Engineer: How can a nanobody cover a site where greasy side chains sit among charges of both signs, without stranding those charges away from water? The target is a nuclear transport factor 2 family protein from a Betaproteobacteria bacterium.

Target sequence: MLVALLVVGCSRTDPEKALRAAVAEMESAVKARDNARLMNFLASDFSRSGAGGMTKDEARRTVGAVFLTNPNIYVNATIRELEFTGSEAKVRITVIAGGGSGIIPERAQSWDFNTRWRFEKDKWWIERAEWTELL

Starting nanobody: EVQLVESGGGLVQAGGSLRLSCAASGSGAIFLFMRWYRQAPGKQRELVASIYYGGDTDYVDSVKGRFTISRDNAENTLYLQMNSLKPEDTAVYYCWDFVLDGPFHDYWGQGTQVTVSS

Predicted structure:
Amino acid sequence: MLVALLVVGCSRTDPEKALRAAVAEMESAVKARDNARLMNFLASDFSRSGAGGMTKDEARRTVGAVFLTNPNIYVNATIRELEFTGSEAKVRITVIAGGGSGIIPERAQSWDFNTRWRFEKDKWWIERAEWTELL
Amino acid sequence: EVQLVESGGGLVQAGGSLRLSCAASGSGAIFLFMRWYRQAPGKQRELVASIYYGGDTDYVDSVKGRFTISRDNAENTLYLQMNSLKPEDTAVYYCWDFVLDGPFHDYWGQGTQVTVSS
């Protein structure tokens, strides 16, 4: 009985806990320069908001280019705001990232990512993102 | 900062050809991917073609086989070769670059007019 409840319980993860874990996994994927693992969080209909929008496939190719040109990546992602509405979530994430030879200094840059997620097929997916550079 | 300047537009008869150029100013930037857009009078701006860092390309169906997007790495210049032009290709053509120059930025050119007469 307890074993069966534990198995069922795995499918009932707290939505906030699951979404925070997803962000942590994305951060880990970026640190490892693992494009495939990172792209697994984007919905198939993902788009970047704003002028010159970007599809999932374009994001994949762009991030691939970033990983090729930056052999060492330093990244920190901090959730600033998290708002749930049914099976959707809005998450503002501050990202500080930099690249270089590893001793690296002051090439870090920070952004606020405003992301919209949906819960589908027992997983959180990013369906839209936009970002602004922080000074 | 990166600045984009389009050139090569003009008036051409249907069936003719034009080659558009987009020169990028600014050193040290990594041009992650680039696009041509166009906007006909009274219409929304639409995507025409894309070229990615690795050289792969994509085109909207209405221009496949007629238009070729390319990049000159040495001159950091984006091109659009337009063949078999039709009056429906009449538009202002804009280049768009997604650039890593410290942060990520996208830049727009100011546009070049293409007019195809029948």

Analyst: All structures and binding effects here are computed predictions, not experimental findings. Numbering runs sequentially along each chain, without an antibody scheme. Every change is in the binder, and each mutant is compared with the reference, the best design so far.

Engineer: Will the target be bound less tightly after P103L in CDR3?

Analyst: No, more tightly, by prediction. Like proline, leucine rests against target Q109 and E133, but neighbouring binder F104 gains contact with target T62 and a backbone hydrogen bond to target W131. Removing proline's ring may let the loop settle. P103L is kept.

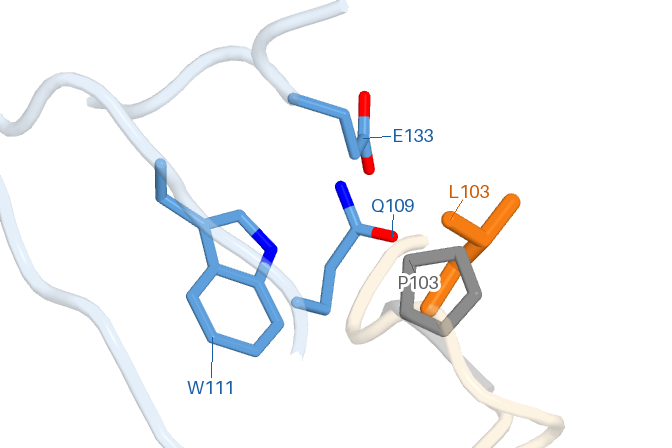
P103L beside target Q109, W111 and E133, with the old side chain gray, the new orange and target residues blue. Here and below, any dashes link polar atoms that lie close in one sampled model; only those that persist from model to model count as bonds in the text.

Engineer: Does D56Q/L103G favour or disfavour binding?

Analyst: It is predicted to disfavour binding strongly. CDR2 loses its salt bridge to target R61, and glycine scarcely reaches target Q109 and E133. Either loss could be responsible.

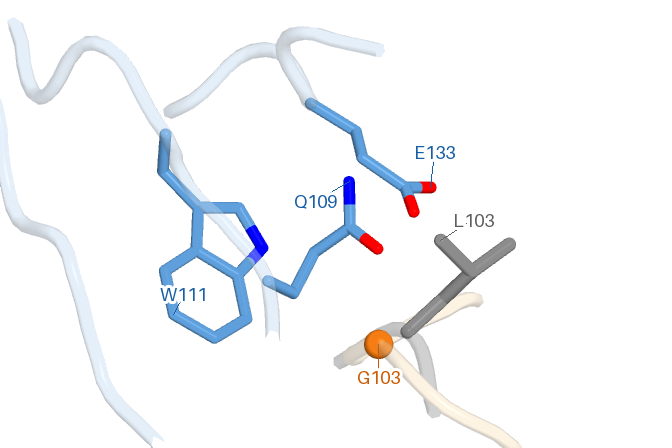
L103G with target Q109, W111 and E133.

Engineer: How would F33R/L103H alter engagement with the target?

Analyst: It greatly weakens predicted engagement. Binder F33, in CDR1, lies against target M54 and E58 in the reference. Both changes make hydrophobic contact residues polar, but with no reliable pose the cause stays uncertain.

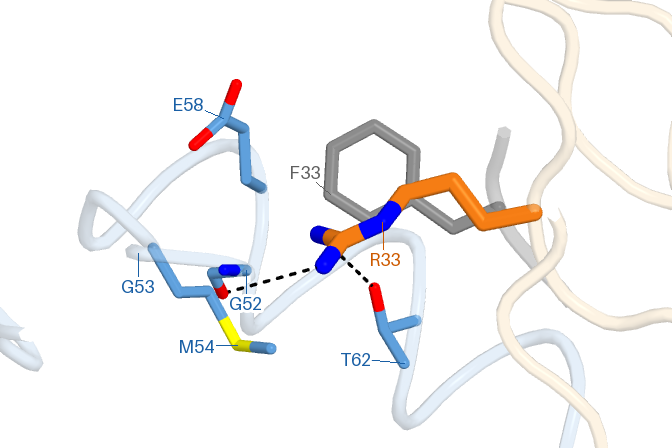
F33R with target M54, E58 and T62.

Engineer: Is the target held less tightly after F98I/D106E in CDR3?

Analyst: No, more tightly in the model. Isoleucine keeps target M54 but gives up T62 and W131, while glutamate preserves the salt bridge to target R48. The pose shifts, bringing binder framework residues Y37 and R45 against target A51 at the cost of some helix contacts. Neither change can be credited alone, and both join the reference.

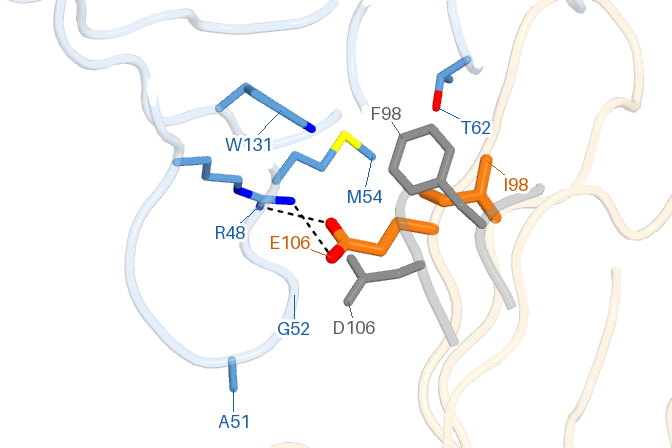
F98I/D106E with target R48, A51, M54, T62 and W131.

Engineer: Comment on whether D101G favours binding.

Analyst: It disfavours predicted binding. CDR3 loses a salt bridge to target R107, and binder I98 and L100 come away from target M54 and A65. Lost charge or added flexibility could explain this.

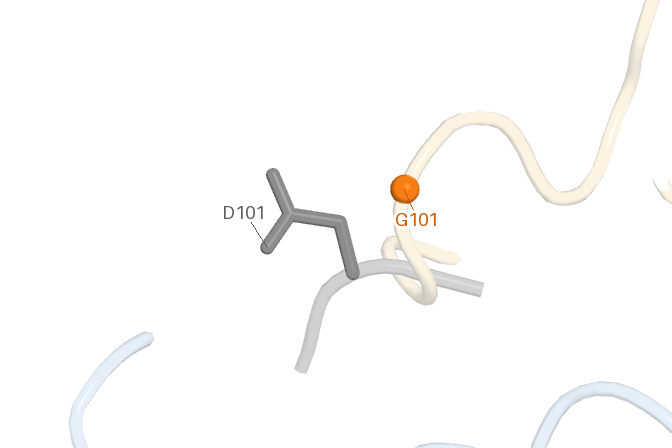
D101G, with the old binder laid onto the new pose and no target residue near enough to draw.

Engineer: What would I98T/E106R do to engagement?

Analyst: It is expected to weaken engagement sharply, and no dependable pose emerges. Threonine adds polarity where isoleucine meets target M54, and arginine might repel target R48, but their effects cannot be separated.

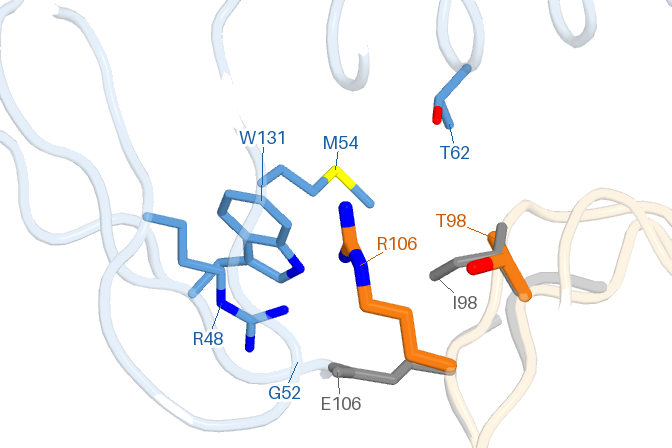
I98T/E106R laid onto the earlier design's pose, with target R48, M54 and W131.

Engineer: Will H105R loosen the hold on the target?

Analyst: No, the predicted hold is about equally tight. In CDR3, histidine's hydrogen bonds to target Q109 and E133 give way to a salt bridge with E133, perhaps an even trade. The reference keeps histidine.

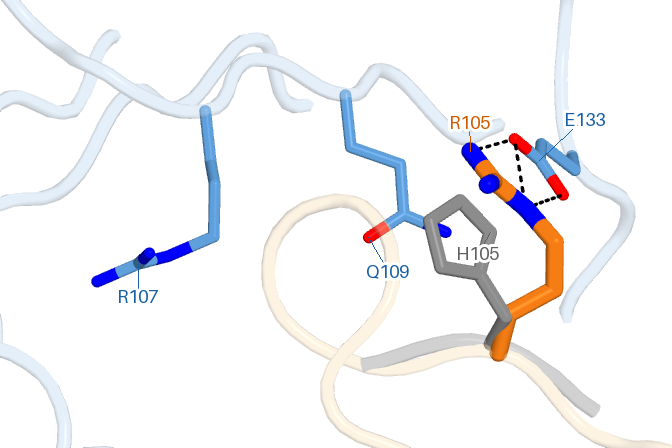
H105R with target R107, Q109 and E133.

Engineer: Is L100W favourable or unfavourable for binding?

Analyst: Strongly unfavourable, by prediction. Leucine sits against target A65, whereas tryptophan reaches target G99 and hydrogen-bonds to N70. Binder G102 and L103 lose their own contacts with target N70, suggesting that the large ring displaces its CDR3 neighbours.

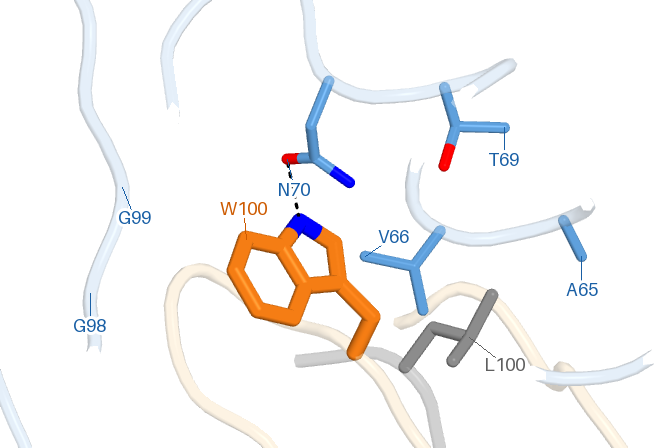
L100W with target A65, N70 and G99.

Engineer: How would D56Y/E106N affect engagement?

Analyst: It greatly weakens modelled engagement. The acids that pair with target R61 and R48 both become neutral. That plausibly removes two anchors, though there is no trustworthy pose to confirm it.

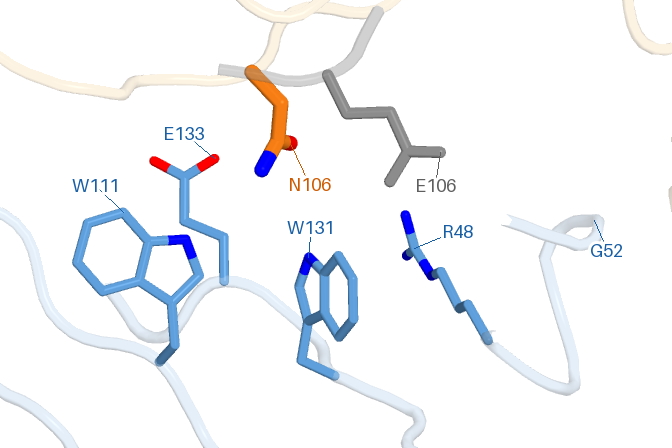
E106N with target R48, W131 and E133.

Engineer: Will binding be less tight after D101E?

Analyst: No, about equally tight in the prediction, so the reference stands. Glutamate only grazes target R107, losing the salt bridge just as glycine does. That bridge alone therefore seems dispensable, and negative charge or a backbone less flexible than glycine's may be what counts.

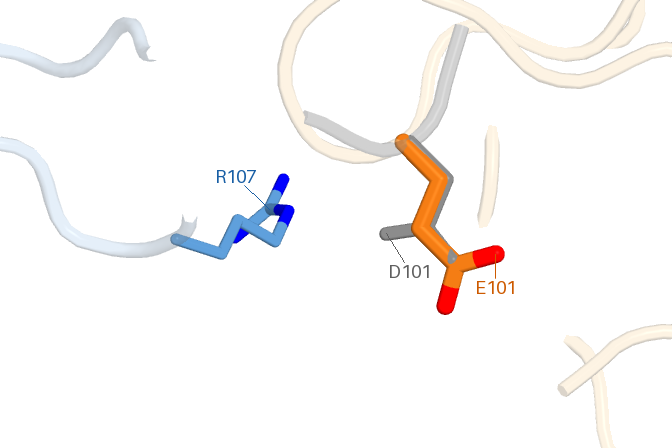
D101E with target R107.

Engineer: Does D56E/H105R favour or disfavour binding?

Analyst: It is predicted to do neither, and is not kept. The longer acid still pairs with target R61, and arginine again pairs with target E133. Retaining both partners may explain the tolerance.

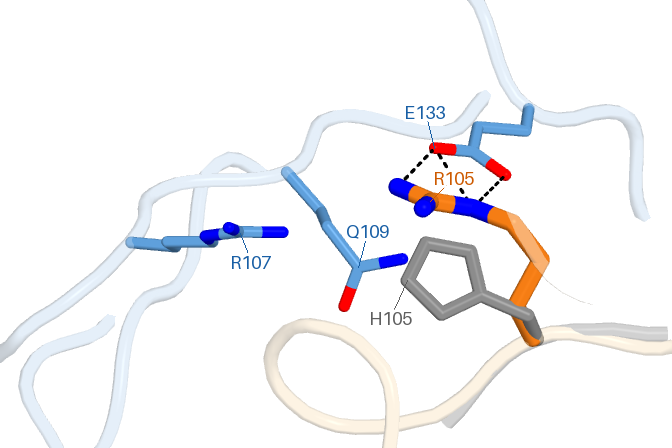
H105R, from D56E/H105R, with target R107, Q109 and E133.

Engineer: How does engagement respond to G102D?

Analyst: It weakens greatly in the model. Glycine's backbone hydrogen bond to target N70 disappears, and aspartate merely brushes target N70 and Q109. This part of CDR3 may need a shape that glycine adopts more easily.

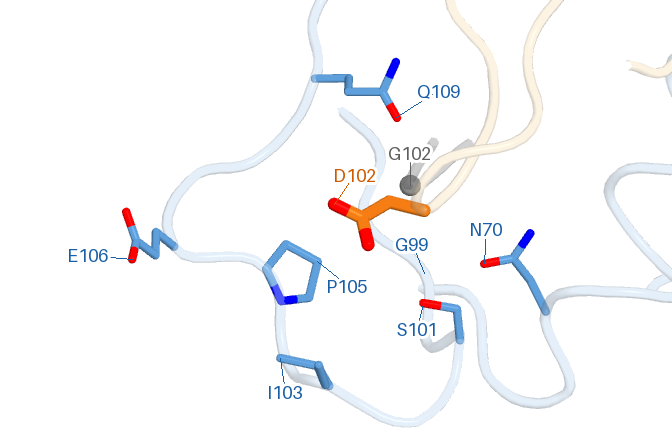
G102D with target N70, E106 and Q109.

Engineer: Will the target be bound less tightly after Y52W in CDR2?

Analyst: No, more tightly, according to the prediction. Tryptophan gives up tyrosine's hydrogen bond to target E58 but still lies against E58 and R61. No new partner explains the gain, though the broader ring may cover those side chains better. Y52W enters the reference.

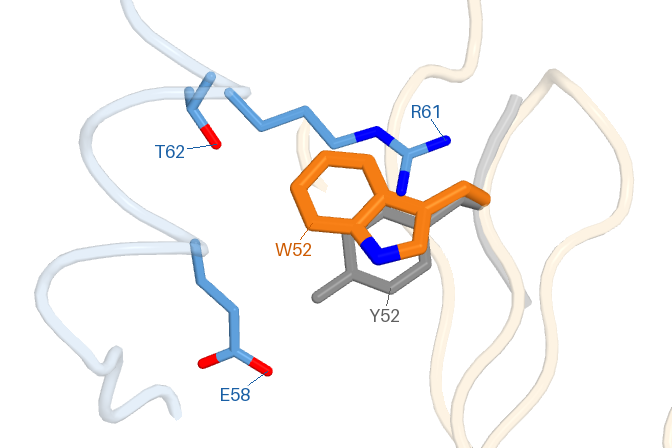
Y52W with target E58, R61 and T62.

Engineer: Comment on whether F104I favours or disfavours binding.

Analyst: It does neither in the model. Isoleucine retains contact with target V66 and W111 and the backbone hydrogen bond to target Q109, so an aromatic ring seems optional at this CDR3 position. The reference keeps phenylalanine.

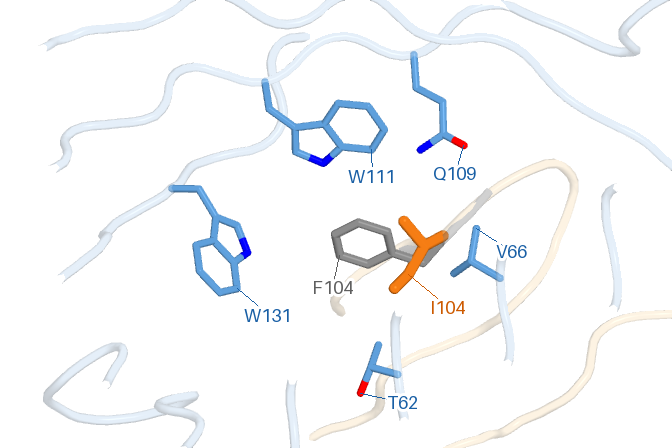
F104I with target V66, Q109 and W111.

Engineer: How would L100Q alter engagement?

Analyst: It weakens predicted engagement. Glutamine trades leucine's packing against target A65 for hydrogen bonds to that residue's backbone and to target T69, while binder L32 leaves target T62. As with tryptophan, new hydrogen bonds apparently cannot replace leucine's fit.

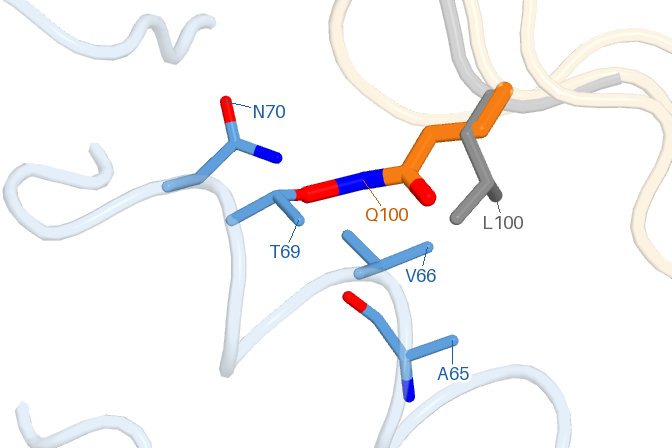
L100Q with target A65, V66 and T69.

Engineer: Is the target held less tightly after W52F/L103V?

Analyst: Yes, less tightly, by prediction. Phenylalanine keeps target R61 but loses E58. Valine no longer reaches target V66, N70 and I73, which leucine touches in the reference, and binder F104 also leaves V66. Both side chains shrink, and either could account for the decline.

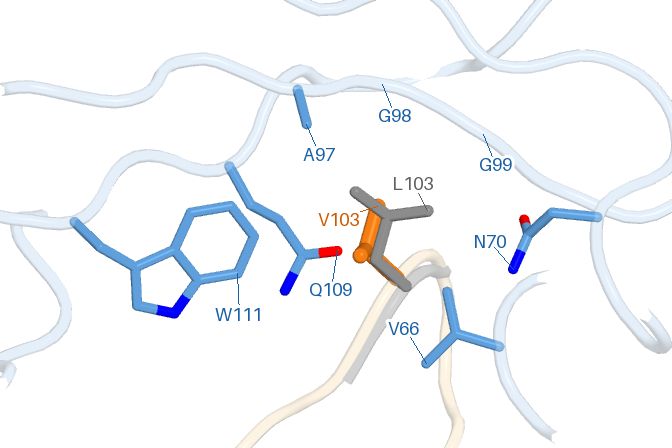
L103V with target V66, N70, A97, Q109 and W111.

Engineer: Which design is best overall?

Analyst: Y52W/F98I/P103L/D106E, which is predicted to bind far better than the start and has a confidently modelled interface.

Its sequence: EVQLVESGGGLVQAGGSLRLSCAASGSGAIFLFMRWYRQAPGKQRELVASIWYGGDTDYVDSVKGRFTISRDNAENTLYLQMNSLKPEDTAVYYCWDIVLDGLFHEYWGQGTQVTVSS

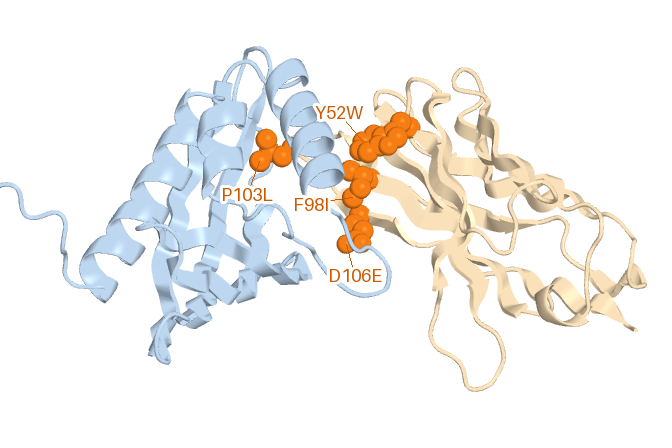
The whole complex, with target pale blue, binder pale orange and the Y52W/F98I/P103L/D106E side chains as orange spheres.

Engineer: What does this target want from a binder?

Analyst: The predictions favour a hydrophobic stretch of CDR3 against target V66 and W111, with leucine at binder 103 and phenylalanine or isoleucine at 104. Nearby, they prefer binder L100 against target A65 and binder G102 bonded to target N70. In CDR2, they favour tryptophan at 52, across target E58 and R61.

Around these contacts, they favour acids at binder 56 and 106, facing target R61 and R48, and isoleucine at binder 98 against target M54, although that evidence comes only from paired changes. Either acid serves at binder 101, and histidine or arginine at 105. Binder R35 also pairs with target E58, but no mutant tests it.

They argue against glycine at binder 101, aspartate at 102, and bulky or polar replacements at 100. Less certainly, they discourage shrinking binder 103 or removing the acids that face the target's arginines.